Student: The target is the bacterial flavoprotein WrbA: MKHLLIVYHTQSGNTGRLAAAVEAGARAAEGVELRCLRAFDAGVDDLAWCEALLLGTPENFGYMSGALKDFFDRTYYPLEGQLTGLPYAIFISAGNDGTNAVREIERIATGYGWRAVAPAHIARGEIQPADLEACEALGAAMAEGLAMGIF

The starting minibinder is: QHHTRRQLLVMRYLLQIFEFILKQMEEEQDGGDDEEDDEDGRKLRARYEALKEELSEEIREEKRRRKHQ

Tutor: All structures and binding effects here are inferred by computation rather than measured.

Student: The first candidate is Q16R. The binder's Gln16 rests against the target's Pro119. What happens?

Tutor: Predicted affinity is higher, so this becomes the baseline. Arg16 only grazes Pro119, and the contacts don't explain the gain.

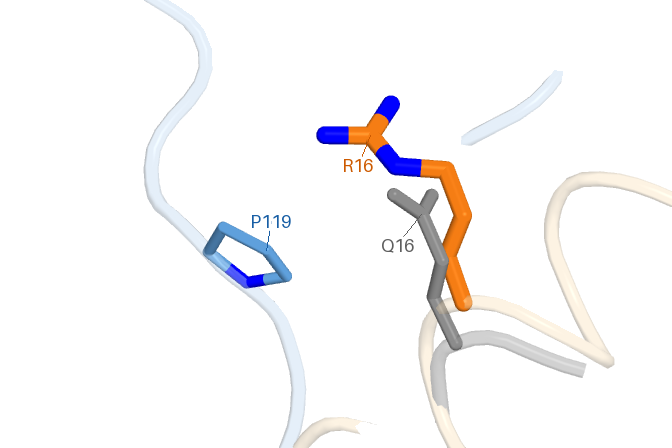
Q16R beside Pro119, with the old side chain gray, the new one orange and target residues blue. Only one of the repeated predictions is pictured each time, with dashes for its possible hydrogen bonds; some don't hold up in repeat predictions, and the text doesn't count them.

Student: What about I17F+F18D? Ile17 contacts the target's Ala141 and Phe151, and Phe18 its Ile150.

Tutor: That ranks worse and is dropped. The binder shifts: Phe17 lies along target residues Ala116 to Pro119, Asp18 has no lasting contact, and binder Arg6 loses its salt bridge to Glu136. Extra bulk at 17 or a charge beside nonpolar Ile150 could be responsible.

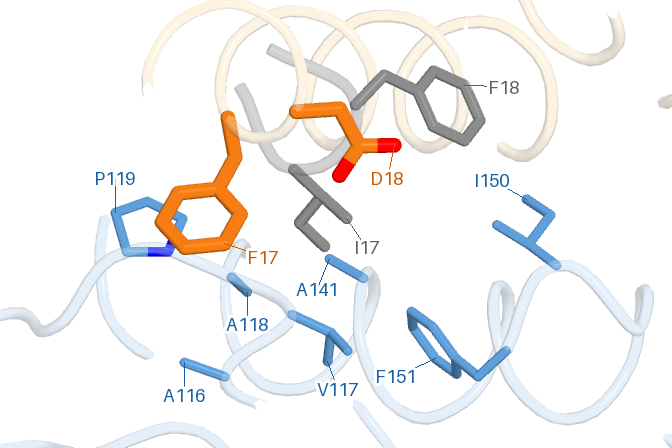
I17F+F18D with target Ala116 to Pro119, Ala141, Ile150 and Phe151.

Student: And I17V+F20M? Ile17 has the same partners, while Phe20 covers the target loop from Ala116 to Pro119.

Tutor: Predicted binding is far weaker, with no reliable placement of the binder. Valine may underfill the space at 17, or methionine may cover the loop less well; this pair can't separate them.

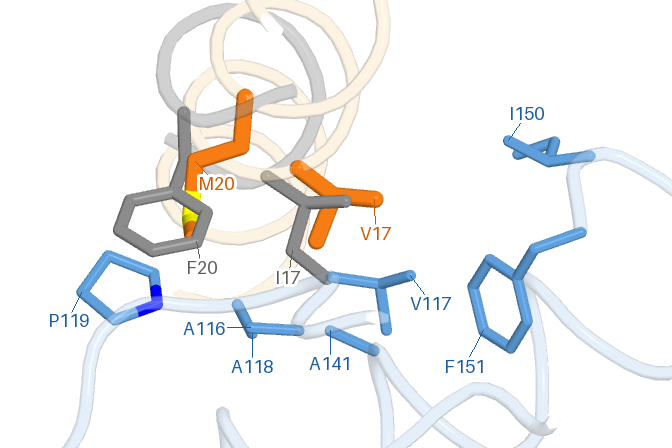
I17V+F20M near target Ala116 to Pro119, Ala141 and Phe151.

Student: Next is V10W+F18M. Val10 touches the target's Ala140, and Phe18 its Ile150.

Tutor: Predicted affinity is essentially unchanged, so the baseline stays. Trp10 keeps Ala140 and reaches the target's Ala28, Glu136 and Ala137, while Met18 retains Ile150. There seems to be room at 10, but touching more residues brings no evident reward.

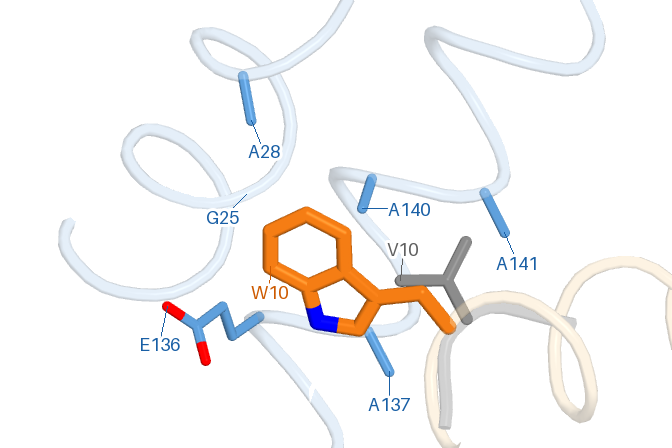
V10W with target Ala28, Glu136, Ala137 and Ala140.

Student: How does L51Y fare? Leu51, on the binder's second helix, just brushes the target's Ile150.

Tutor: It ranks about the same and isn't kept. Tyr51 makes equally little contact, probably because it is peripheral. The salt bridge from binder Arg6 to Glu136 disappears without apparent cost.

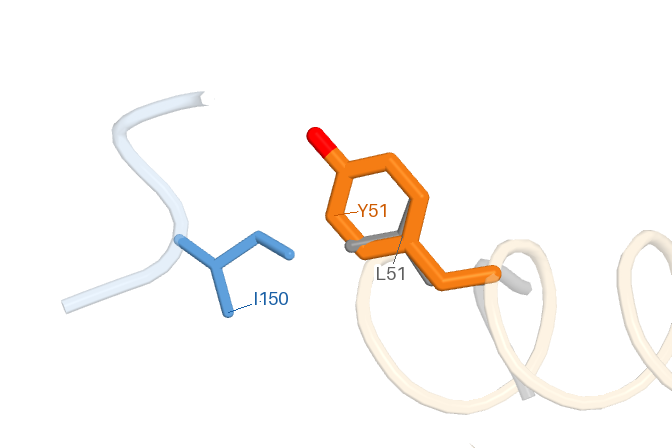
L51Y near the target's Ile150.

Student: Consider Q7R+I21L. Gln7 has no consistent partner, and Ile21 sits against the target's Val117 and Phe151.

Tutor: This is expected to enhance affinity, and both substitutions join the baseline. Arg7 forms a salt bridge with the target's Glu144. Leu21 keeps both partners and adds Ile150, while binder Phe18 gains Met148. Charge pairing and a closer hydrophobic fit are both plausible causes.

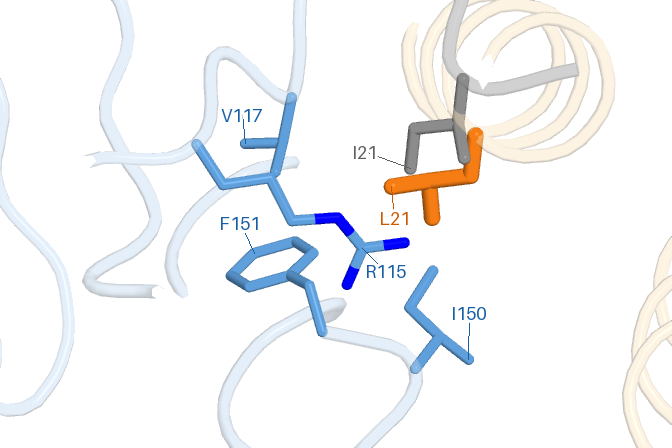
I21L among target Arg115, Val117, Ile150 and Phe151.

Student: What of R5K+I17Y? Arg5 pairs with the target's Glu133, and Ile17 now meets Ala118, Ala141 and Phe151.

Tutor: The predicted effect is strongly negative, and no dependable binding arrangement emerges. Lysine preserves the positive charge, so suspicion falls on tyrosine, whose ring and hydroxyl may not suit a close, nonpolar site.

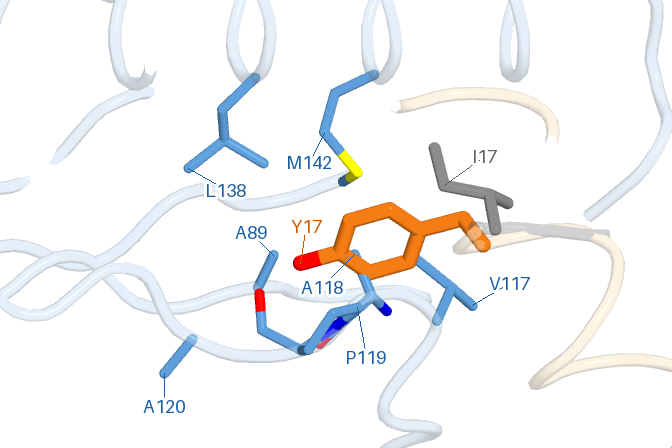
I17Y overlaid on the baseline's pose, near target Val117 to Ala120, Leu138 and Met142.

Student: Then I17S+L21Y? Ile17 is as before, and Leu21 touches the target's Val117, Ile150 and Phe151.

Tutor: This ranks far worse, and the binder's position becomes uncertain. Small, polar serine could leave a hydrophobic surface uncovered, while tyrosine could crowd its surroundings. Either might be enough.

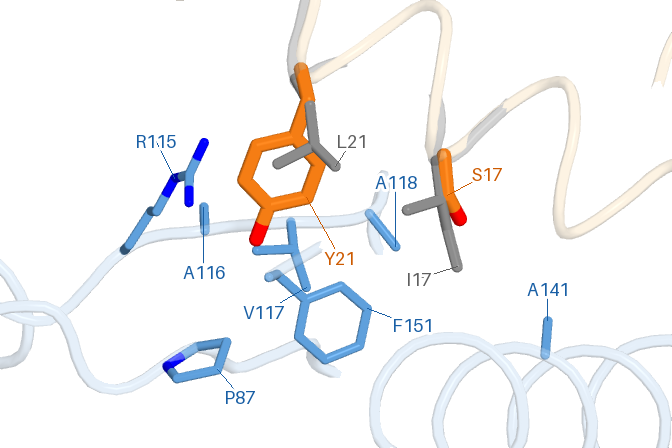
I17S+L21Y overlaid on the baseline's pose, near target Val117, Ala118, Ala141 and Phe151.

Student: What does F18Q+R47L do? Both old residues contact the target's Met148 and Ile150, and Arg47 also hydrogen-bonds to the Met148 backbone.

Tutor: It is expected to reduce affinity sharply, so the baseline holds. Gln18 keeps only Ile150, and Leu47 makes no stable contact. Binder Tyr13 also loses a hydrogen bond to the Pro119 backbone. The pair probably loosens the hold on the target's C-terminal end, since glutamine is polar and leucine lacks arginine's reach and hydrogen-bond donors.

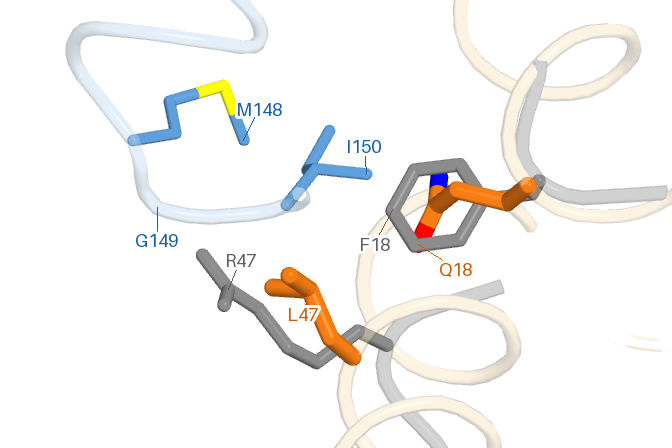
F18Q+R47L beside target Met148, Gly149 and Ile150.

Student: Now V10T+F20M. Val10 lies against the target's Ala137 and Ala140, and Phe20 against Ala116 to Pro119.

Tutor: Predicted binding is stronger, making this the baseline. Thr10 contacts Ala140 and Ala141, Met20 covers the same loop, and binder Ile17 adds Val117 and Met142. Flexible methionine may let the helix settle better, though threonine could equally be responsible. Since F20M is tolerated here, I17V looks the likelier cause of the earlier loss.

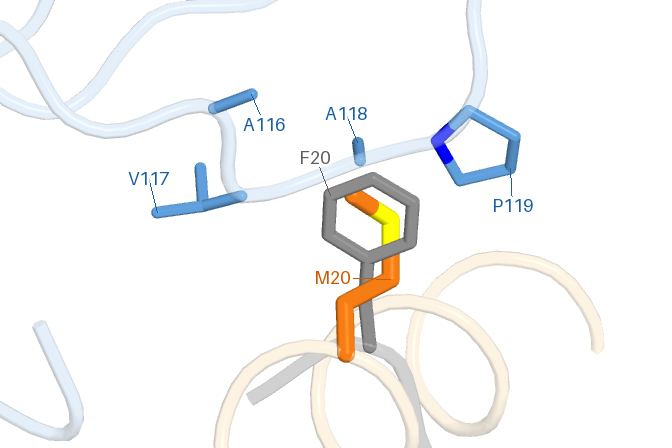
F20M along target Ala116, Val117, Ala118 and Pro119.

Student: What about R6M+I17E? Arg6 forms a salt bridge with the target's Glu136. Ile17 nestles among Val117, Ala118, Ala141, Met142 and Phe151.

Tutor: Predicted affinity is much lower, with no trustworthy pose. Burying glutamate among nonpolar residues is the likely problem. Methionine can't form the salt bridge, but L51Y lost that bridge with little consequence.

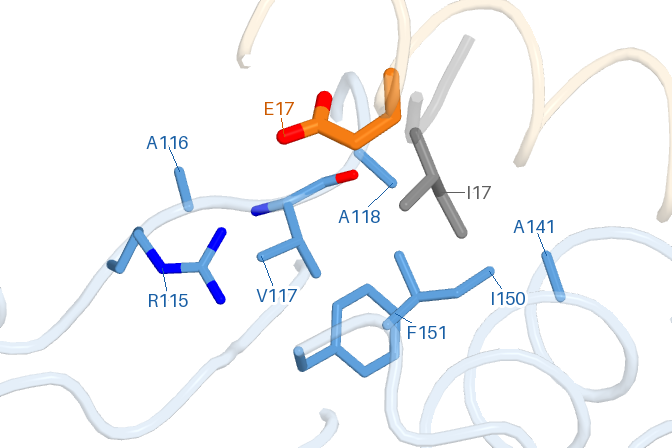
I17E near target Val117, Ala118, Ala141 and Phe151.

Student: And K43R? The binder's Lys43 has no regular contact with the target.

Tutor: The predicted effect is neutral, and it is left out. Arg43 finds no partner either, as one might expect when like charges are swapped away from the interface.

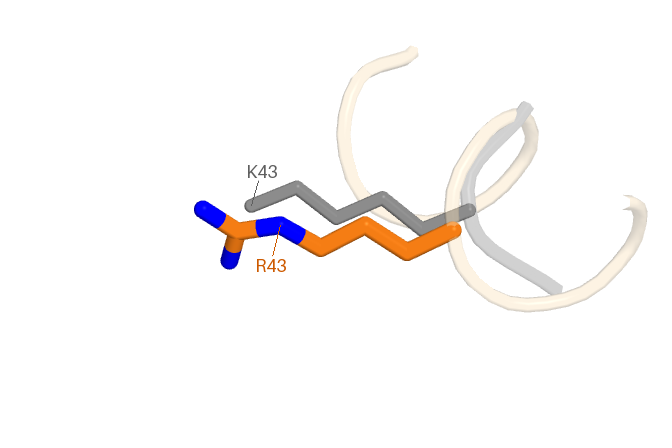
K43R, with no target residue close enough to draw.

Student: How about M25N+L51Y? Neither old residue consistently touches the target in this baseline.

Tutor: The ranking barely moves, so neither is adopted. Asn25 stays clear of the target, Tyr51 skims its Glu144, and binder Leu44 loses contact with Ile150. Both substitutions seem too peripheral to matter much.

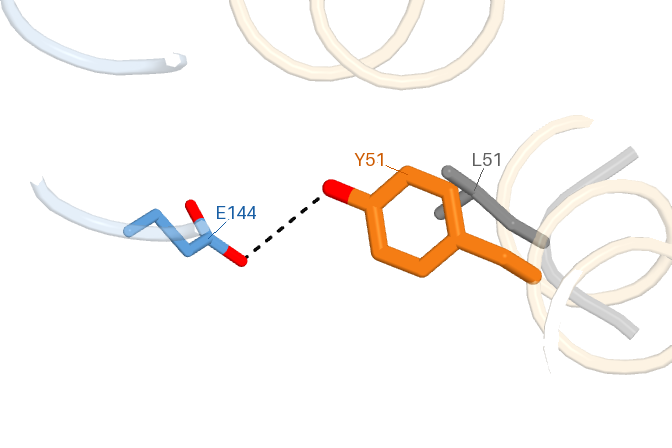
L51Y near the target's Glu144.

Student: Take R6K+Y13V. Arg6 pairs with the target's Glu136. Tyr13 touches Pro119, Ala137 and Leu138, and hydrogen-bonds to the Pro119 backbone.

Tutor: Predicted binding stays about level, and the baseline remains. Lys6 preserves the salt bridge. Val13 gives up Pro119 but keeps Ala137 and Leu138 and adds Ala141, which may compensate.

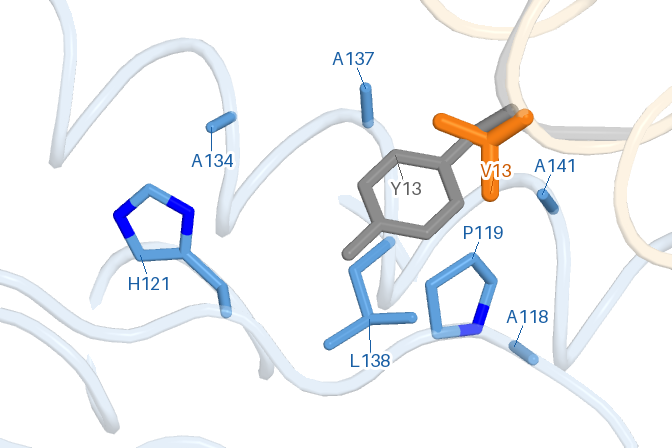
Y13V with target Pro119, Ala137, Leu138 and Ala141.

Student: What if Y13V comes alone, replacing the same tyrosine and its hydrogen bond?

Tutor: Again predicted affinity is about the same, and it isn't kept. Val13 contacts the same three target residues. The hydrogen bond appears dispensable when nonpolar packing remains, and comparing the two candidates suggests R6K is neutral too.

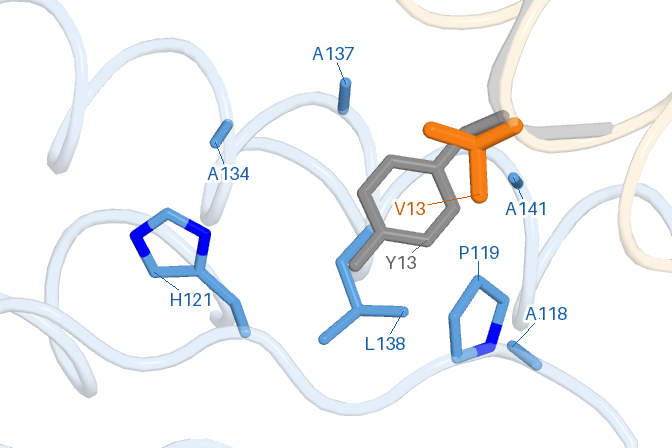
Y13V near target Pro119, Ala137, Leu138 and Ala141.

Student: And Y13A+M20F? Tyr13 has the contacts just described, and Met20 spans the target's Ala116 to Pro119.

Tutor: The predicted effect is negative, so it is set aside. Ala13 touches only Ala137, while Phe20 covers the same loop. Binder Thr10 loses Ala141, Leu14 loses Glu144 and Phe18 loses Met148, although Tyr48 gains a hydrogen bond to the Ile150 backbone. Alanine may be too small where valine sufficed, but restoring phenylalanine could also contribute.

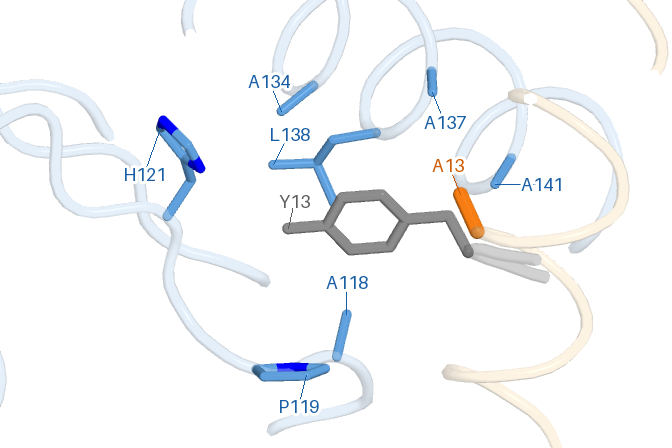
Y13A near target Pro119, Ala137, Leu138 and Ala141.

Student: Which design comes out best overall?

Tutor: The one carrying Q7R+V10T+Q16R+F20M+I21L, which ranks far better than the start and has a confidently predicted interface: QHHTRRRLLTMRYLLRIFEMLLKQMEEEQDGGDDEEDDEDGRKLRARYEALKEELSEEIREEKRRRKHQ

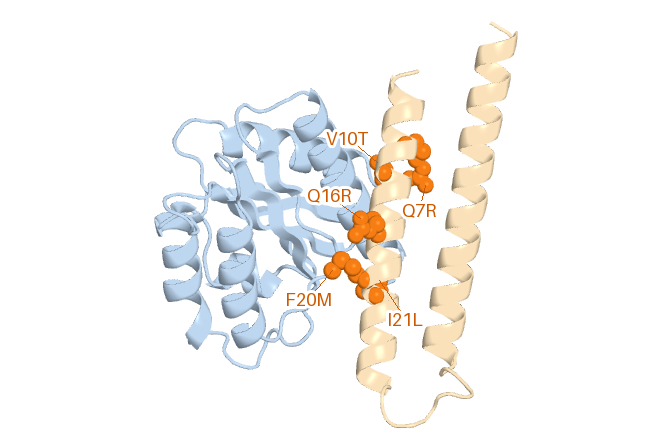
The final complex, with the target pale blue, the binder pale orange and the changed side chains as orange spheres.

Student: So what does this target want from a binder?

Tutor: The predictions favor a helix laying hydrophobic side chains between the target's Ala116 to Pro119 loop and its C-terminal helix. Binder Ile17 appears central: every candidate replacing it, whether with something smaller, aromatic or charged, ranks worse, although each carries a second substitution.

Around it, they favor leucine at 21 against Val117, Ile150 and Phe151, methionine at 20 along the loop, and a sizeable nonpolar residue at 18, with Arg47 beside Met148 and Ile150. Position 13 accepts tyrosine or valine, while alanine is doubtful. Position 10 is permissive, with threonine in the best design.

At the edge, binder arginines 5, 6 and 7 complement the target's Glu133, Glu136 and Glu144, though the bridge from 6 seems optional. Arg16 is favored for reasons the contacts don't reveal, and the substitutions at 25, 43 and 51 make little difference. Above all, the predictions favor leaving Ile17 in place, keeping charged or polar side chains out of 17 and 18, and not giving up Phe18 and Arg47 together.